The problem with this site on the DUF2384 domain-containing protein from Colwellia is its mixed chemistry. Aromatic and aliphatic side chains lie among charged groups and exposed backbone, so a binder has to cover greasy surface without stranding polar atoms. The binder here is a nanobody.

Target sequence: MKNDTERLAAITKAAQAFFVNDNKAAKRWLNHPVRGLDNKRPIDMINTDENASIVLNLIGCLDHGMFV

Starting nanobody: QVQLQESGGGLVQPGGSLRLSCAASGFTDDILLMGWFRQAPGKEREFVAASLWSGPRTNYADSVKGRFTISTDNAKNTVYLQMNSLNSGDTAVYYCAALTLRSTGVRKPREYDYWGQGTQVTVSS

The two are predicted to dock like this:
Amino acid sequence: MKNDTERLAAITKAAQAFFVNDNKAAKRWLNHPVRGLDNKRPIDMINTDENASIVLNLIGCLDHGMFV
Amino acid sequence: QVQLQESGGGLVQPGGSLRLSCAASGFTDDILLMGWFRQAPGKEREFVAASLWSGPRTNYADSVKGRFTISTDNAKNTVYLQMNSLNSGDTAVYYCAALTLRSTGVRKPREYDYWGQGTQVTVSS
């Protein structure tokens, strides 16, 4: 990922997929502080590839918990 | 800020069925998913099932797969647990729990922010 726009697009797409295309729920999650992100909002984690990868990994962990 | 109330528990014979309900009230906008847990006497509270509050995603403990079905009715702010083919190992107090947008996991009790008071399910011949 190379810039904030691309990082935001990737995180948004992953959240939308997790919520089965419920865009309202995905948007609420993106804007809500999360314990696993040191109480930061996912939307505030788009400034670096490292931060965006942390959010994508978190979504993956939630997704795994719901399917395993 | 969220209140949960279970109902539908009772005494049932082996092989029988019960349907549990959990009504949610208060500020439900921050609920990510609803879960069912159970606790038998002398045992730790264990995960049974979870469902996204809005959507078709569900997860079940291995011991209940194929026998139990979780579902939601968001218009009524209610989650259900349909329990079929019950056996004595299913005897427990069943708790409804709500997991909010703050959470990072879905199977551990400590990830759930709100809990009901529990409803007893007893399977006996």
């Amino acid at each position: 990922m190379k810039n904030d726009t691309e990082r935001l697009a990737a995180i948004t797409k992953a959240a939308q997929a997790f919520f089965v295309n419920d865009n309202k729920a995905a948007k609420r999650w993106l804007n809500h502080p999360v314990r696993g992100l040191d109480n930061k909002r996912p939307i505030d984690m788009i400034n670096t590839d490292e931060n965006a990868s942390i959010v994508l990994n978190l979504i993956g962990c939630l997704d795994h918990g719901m399917f395993v | 800020q969220v209140q949960l109330q279970e109902s539908g528990g009772g005494l049932v014979q082996p092989g029988g069925s019960l349907r549990l309900s959990c009504a949610a009230s208060g500020f439900t906008d921050d609920i990510l998913l609803m879960g069912w847990f159970r606790q038998a006497p002398g045992k730790e509270r264990e995960f049974v099932a979870a469902s996204l509050w809005s959507g078709p995603r569900t997860n079940y403990a291995d011991s209940v797969k194929g026998r139990f079905t979780i579902s939601t009715d968001n218009a009524k702010n209610t989650v259900y647990l349909q329990m079929n083919s019950l056996n004595s190992g299913d005897t427990a107090v069943y708790y409804c729990a709500a997991l909010t947008l703050r959470s990072t996991g879905v199977r551990k009790p400590r990830e759930y922010d709100y809990w009901g008071q529990g409803t007893q399910v007893t399977v006996s011949s």

All structures and binding outcomes below are computer predictions, not measurements. Numbering runs sequentially along each chain rather than following an antibody scheme. Mutations are always in the binder, and each trial is compared with the working design, the best so far.

## Trial 1

Asn59Leu + Val106Ile changes two neighbors of target Gly65 and Met66. Asn59, in CDR2, hydrogen bonds to their backbone and that of target Val68, while Val106, in CDR3, packs against both. The predicted result is a gain in binding, and both mutations are kept.

Leu59 gives up the hydrogen bonds and packs on target Gly65 and Met66, Ile106 reaches target Leu62, and binder Thr58 gains a backbone hydrogen bond with target Phe67. Nonpolar cover around the methionine probably outweighs the lost bonds.

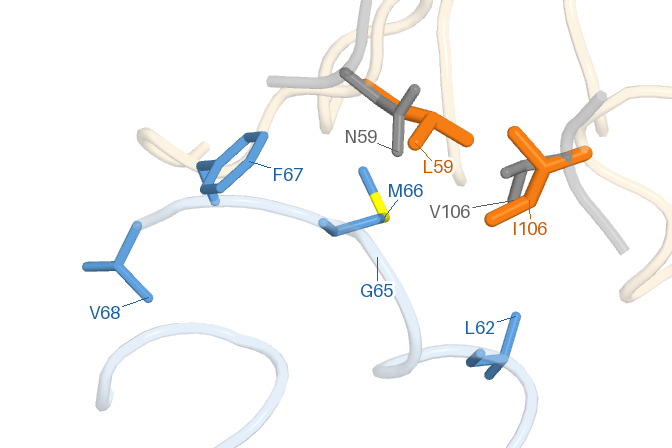
Asn59Leu + Val106Ile near target Leu62 and Gly65 to Val68, with old side chains gray, new ones orange and target residues blue. Throughout, dashed lines are the polar contacts of just the one model drawn; only those that persist from model to model count as bonds in the text.

## Trial 2

Asp29Trp + Leu101Lys replaces a CDR1 contact with target Arg28 and a CDR3 leucine lying against target Arg28, Trp29 and His32. The model returns severely impaired binding, with no reliable pose. Lysine beside an arginine and aromatic rings is a plausible cause, though the bulky tryptophan could contribute.

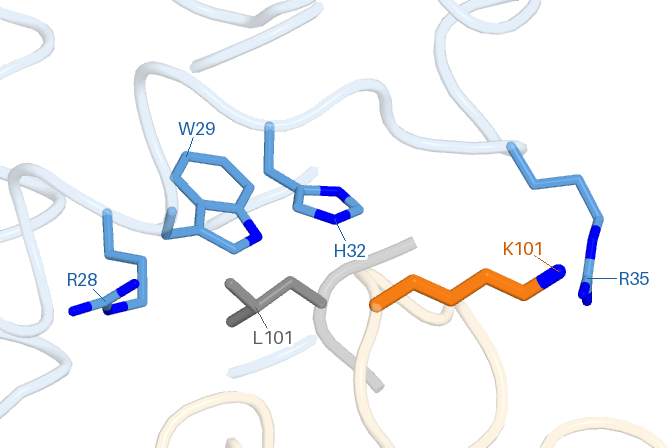
Leu101Lys, overlaid on the earlier pose, with target Arg28, Trp29, His32 and Arg35.

## Trial 3

In Asp30Ser + Leu59Thr + Ile106Leu, Asp30 only grazes target Arg28 and His32, while Leu59 and Ile106 flank target Met66. Checked in silico, this looks like a downgrade. Thr59 misses target Gly65, Leu106 misses target Leu62, and the binder's Thr58 backbone bond disappears, suggesting a poorer fit around the methionine.

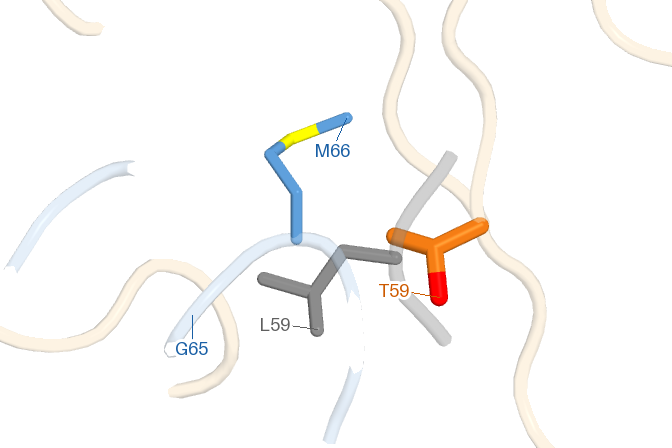
Leu59Thr beside target Gly65 and Met66.

## Trial 4

Asp29Glu + Leu101Phe revisits the aspartate on target Arg28 and the leucine on target Arg28, Trp29 and His32. Predicted binding improves, and both mutations join the working design.

Glu29 repeats the aspartate's contacts, while Phe101 keeps the leucine's and adds target Phe19. A broad ring suits an aromatic patch, so it is the likelier contributor, although neither mutation is tested alone.

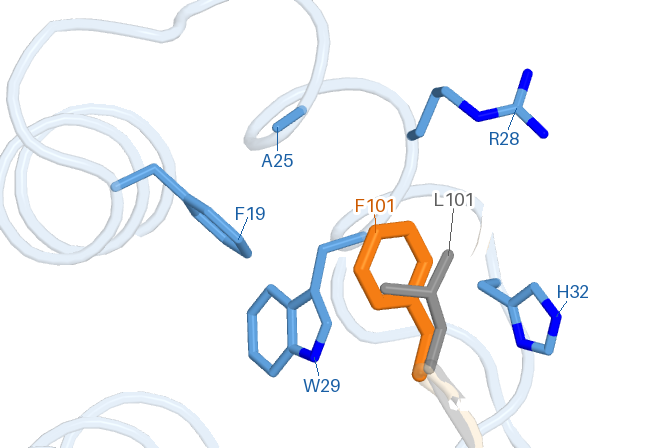
Leu101Phe among target Phe19, Ala25, Arg28, Trp29 and His32.

## Trial 5

Thr58Phe + Ile106Leu alters the threonine that hydrogen bonds to the backbone of target Phe67 and the isoleucine on target Leu62. The modelled hold on the target is looser. Leu106 still packs, but Phe58 merely brushes the target and loses the hydrogen bonds, which may be the main cost.

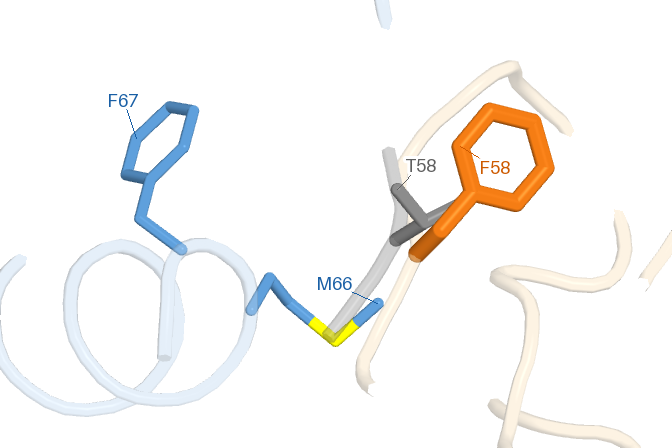
Thr58Phe near target Met66 and Phe67.

## Trial 6

Leu32Phe + Arg57Gln + Thr58Leu changes Leu32, on target Phe19, along with Thr58, bonded to target Phe67, and its busy neighbor. Arg57 bonds to the backbone of target Ala17 and Phe18, pairs with target Asp63 and packs on several hydrophobic residues. The variant is predicted to bind far more loosely and finds no convincing pose. Glutamine lacks arginine's charge and reach, a likely part of the explanation.

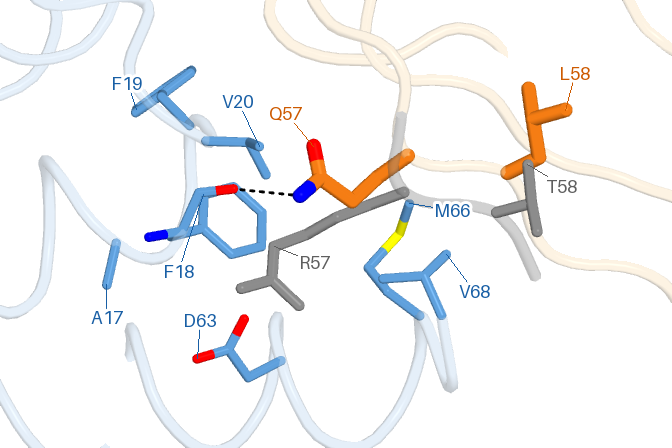
Arg57Gln + Thr58Leu with target Ala17 to Val20, Asp63, Met66 and Val68.

## Trial 7

Glu29Phe + Ser54Trp + Thr58Gly replaces residues that hydrogen bond to target Arg28, Asp22 and Phe67, respectively. The computed result is a large loss, with no dependable pose. Tryptophan may crowd the serine's spot, and glycine may loosen CDR2.

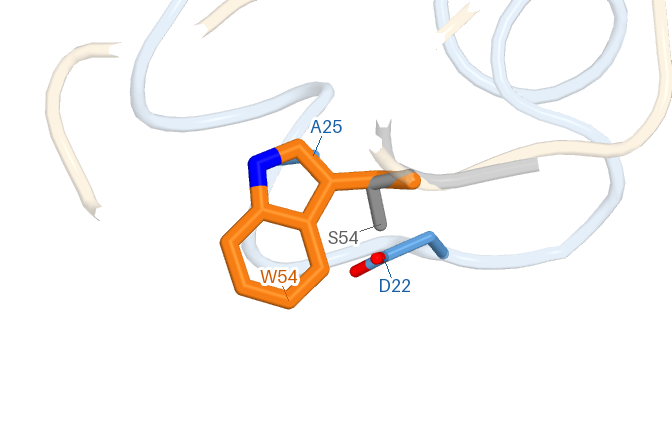
Ser54Trp, overlaid on the earlier pose, near target Asp22 and Ala25.

## Trial 8

Thr58Gln + Glu111Leu changes the partner of target Phe67 and a CDR3 glutamate that forms a salt bridge with target Arg35. The model gives badly impaired binding and cannot place the binder with confidence. Leucine cannot balance the arginine's charge, though the change at 58 may also matter.

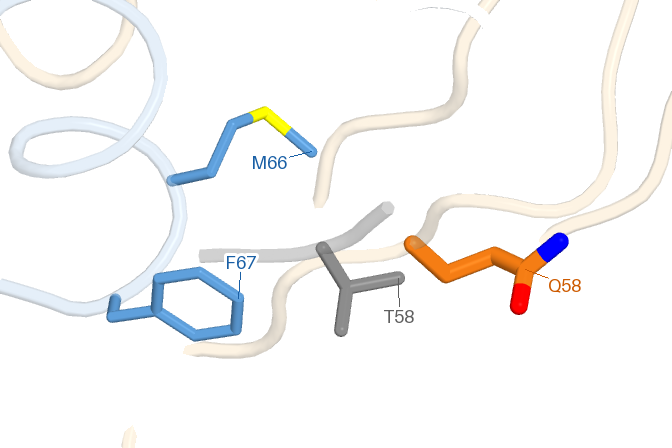
Thr58Gln near target Met66 and Phe67.

## Trial 9

Leu33Ala + Pro56Gly + Arg110Ser trims three side chains. Leu33 grazes target Met66, Pro56 rests on target Val20, and Arg110 has no stable contact. In silico this looks like an upgrade, and all three are carried forward.

The new residues contact little, and Glu29 lets go of target Arg28. However, binder Leu32, Leu52 and framework Tyr60 gain packing on target Phe18, Met66 and Phe67, respectively. Less bulk and a more flexible CDR2 may let these neighbors settle in.

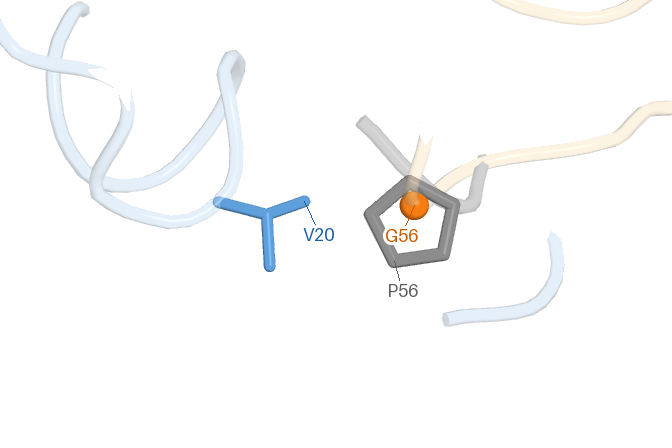
Pro56Gly beside target Val20.

## Trial 10

Leu59Asn + Thr104Val restores the original asparagine where leucine covers target Gly65 and Met66, and replaces a threonine packed on target Gly36 and Leu58. Predicted binding worsens sharply. Asn59 bonds to the backbone of target Met66 but misses Gly65, Val104 misses target Gly36, and binder Arg57 loses some packing. This fits a preference for leucine at 59, without clearing the valine.

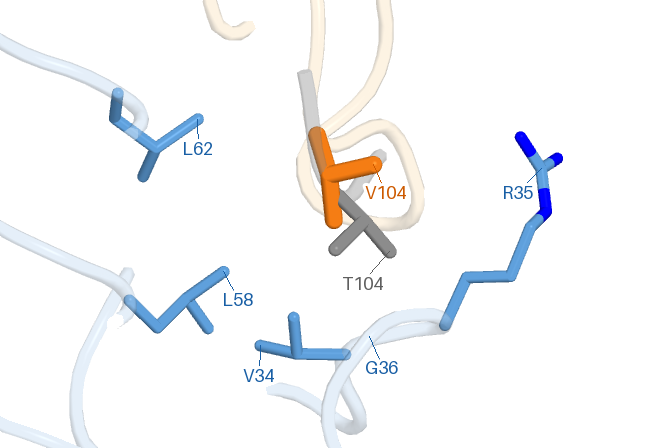
Thr104Val with target Val34 to Gly36, Leu58 and Leu62.

## Trial 11

Gly55Lys + Arg57Thr + Arg102Lys changes a glycine grazing target Val20, the arginine paired with target Asp63, and another lying along target Arg35. The predicted hold is much looser. Lys55 takes over the salt bridge and Lys102 keeps its backbone bond, but Thr57 loses the bonds to target Ala17 and Phe18. Supplying the charge from elsewhere apparently does not replace Arg57.

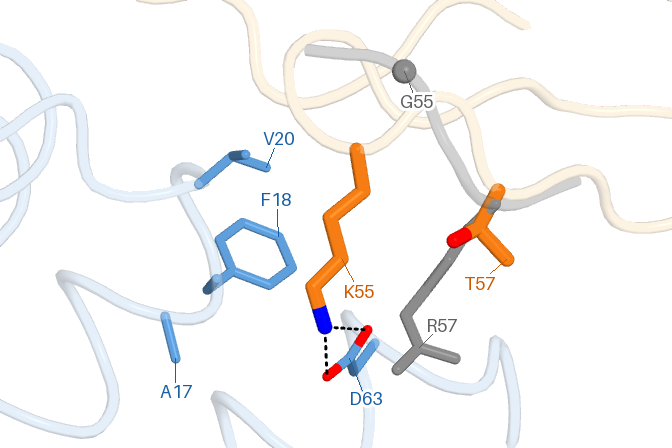
Arg57Thr + Gly55Lys with target Ala17, Phe18, Val20 and Asp63, the old binder overlaid on the new pose.

## Trial 12

Arg102Tyr + Arg107Gly removes two CDR3 arginines, one backbone-bonded to target Arg35 and one bonded to the backbone of target His64. The binder is expected to bind far more loosely, and its pose is uncertain. Arg102 sits near a like charge, but any relief seems outweighed by lost contacts or altered loop shape.

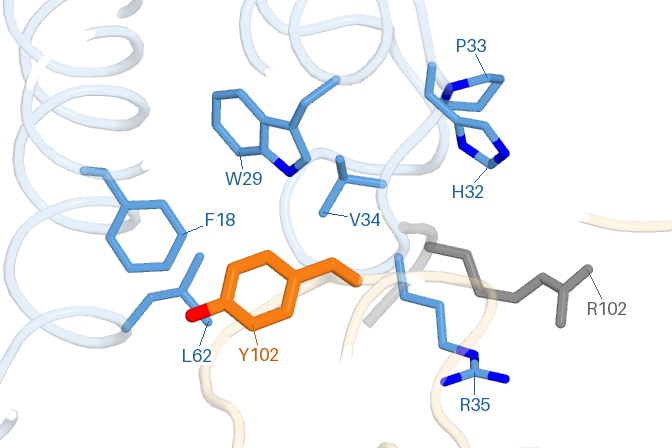
Arg102Tyr, overlaid on the earlier pose, near target Trp29 and His32 to Arg35.

## Trial 13

In Gly105Ser + Lys108Leu, Gly105 just brushes target Leu62 and Lys108 makes no lasting contact. The predicted result is about parity, and the working design stays. The new residues are equally peripheral, which probably explains the tolerance.

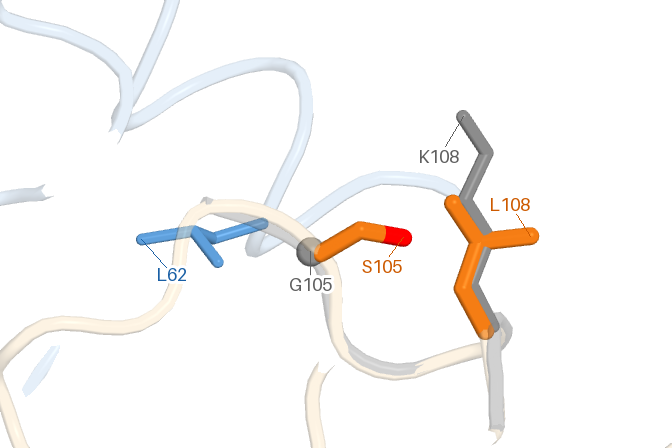
Gly105Ser + Lys108Leu with target Leu62.

## Trial 14

Ser54Glu + Gly56Tyr + Phe101Asp replaces two small CDR2 residues lightly touching target Asp22 and Val20, respectively, and the ring on the target's Phe19/Trp29 patch. Modelled binding is greatly impaired, with no trustworthy pose. Aspartate would put a charge against aromatic rings, and Glu54 could repel target Asp22.

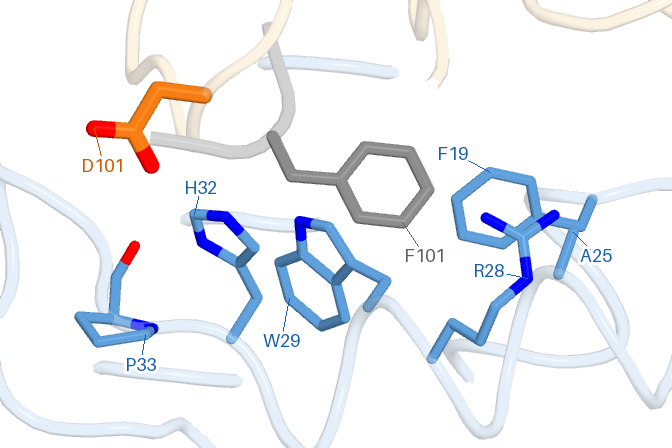
Phe101Asp, overlaid on the earlier pose, among target Phe19, Arg28, Trp29 and His32.

## Trial 15

Arg102Lys + Glu111Gln makes conservative changes to two partners of target Arg35, one pairing by backbone and the other forming a salt bridge. Computationally, this looks like a major downgrade. Lys102 retains the backbone bond and packing, whereas Gln111 loses contact and binder Arg57 sheds several interactions. The missing negative charge is the likelier cause.

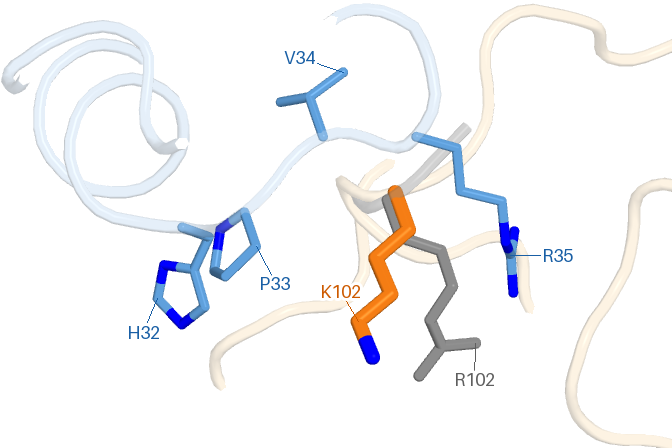
Arg102Lys beside target His32 to Arg35.

## Trial 16

Gly56Phe + Leu59Trp + Ile106Val changes the glycine near target Val20 and both aliphatic residues flanking target Met66. Predicted binding worsens greatly. Phe56 packs on target Val20, Trp59 shifts to target Phe18 and Asp63, and Val106 only skims target Leu62. Both flanking contacts with the methionine are gone, suggesting that fit matters more than added hydrophobic bulk.

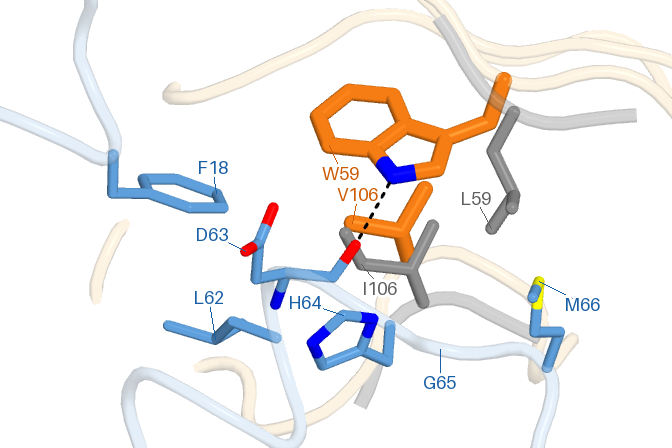
Leu59Trp + Ile106Val with target Phe18 and Leu62 to Met66.

## Trial 17

Asp30Glu + Gly56Glu + Ser103Lys alters a salt bridge to target Arg28 and light contacts near target Val20 and Arg35. The computed hold is far looser, and no reliable pose emerges. Lys103 may repel the target's Arg35, and Glu56 would put a charge by nonpolar surface.

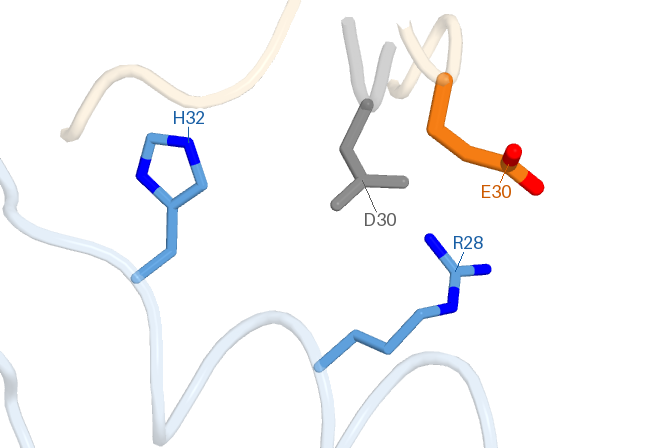
Asp30Glu, overlaid on the earlier pose, near target Arg28 and His32.

## Trial 18

Thr58Gln + Gly105Arg + Glu111Tyr changes the backbone partner of target Phe67, the glycine near target Leu62 and the acid paired with target Arg35. The variant is predicted to bind much more loosely. Gln58 loses the backbone bond, Arg105 finds no partner, and Tyr111 packs on the arginine without balancing its charge. Both lost polar links probably count.

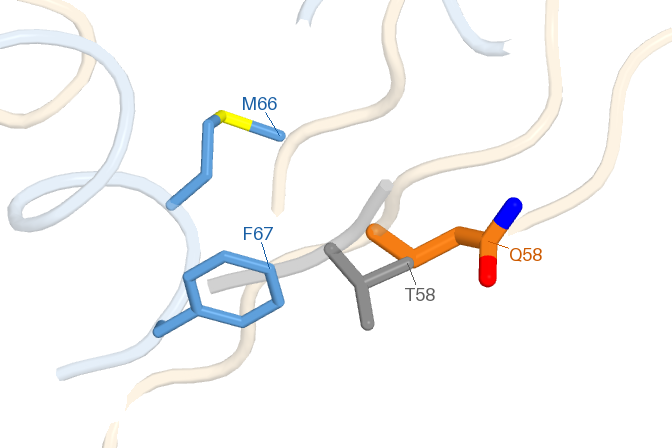
Thr58Gln beside target Met66 and Phe67.

## Trial 19

Gly56Arg + Arg57Val shifts the arginine one place along CDR2, from its seat at target Phe18 and Asp63 to a position grazing target Val20. The predicted result is a large loss, with no credible pose. Presumably the arginine cannot make the same bonds from next door.

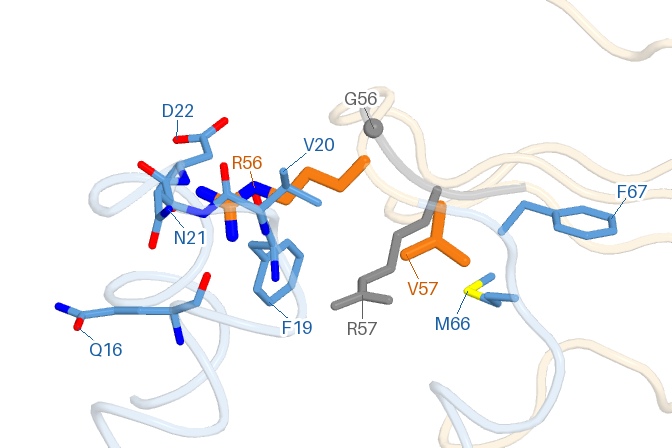
Arg57Val + Gly56Arg, overlaid on the earlier pose, near target Phe19 to Asp22, Met66 and Phe67.

## What this target wants

The best design comes from trial 9 and carries Asp29Glu + Leu33Ala + Pro56Gly + Asn59Leu + Leu101Phe + Val106Ile + Arg110Ser. It is predicted to bind far better than the start, with a confidently modelled interface.

Final nanobody: QVQLQESGGGLVQPGGSLRLSCAASGFTEDILAMGWFRQAPGKEREFVAASLWSGGRTLYADSVKGRFTISTDNAKNTVYLQMNSLNSGDTAVYYCAALTFRSTGIRKPSEYDYWGQGTQVTVSS

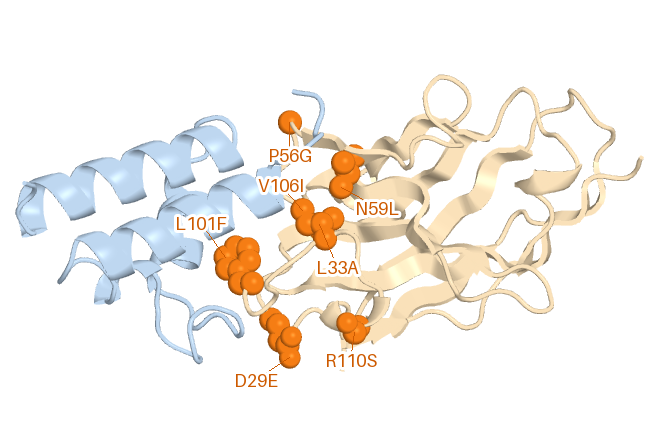
The final complex, with the target pale blue, the binder pale orange and side chains that differ from the start as orange spheres.

The predictions favor fitted hydrophobic side chains on two target patches: Phe101 against the target's Phe19, Trp29 and His32, and Leu59 and Ile106 around its Met66 and Leu62. Binder Leu32, Leu52 and Tyr60 extend that packing.

They also favor keeping the polar anchors. Binder Arg57 ties target Asp63 to the Ala17 and Phe18 backbone, Thr58 pairs with the backbone of target Phe67, and Glu111 and Asp113 balance target Arg35, whose backbone pairs with binder Arg102. Binder Asp30 adds a salt bridge to target Arg28.

Small residues seem to suit binder positions 54 and 56, while serine at 105 and leucine at 108 are tolerated. The predictions argue against charge at 101, a polar or oversized residue at 59, a neutral one at 111, and replacing Arg57 or Thr58. Since every trial combines mutations, each single-position preference remains an inference.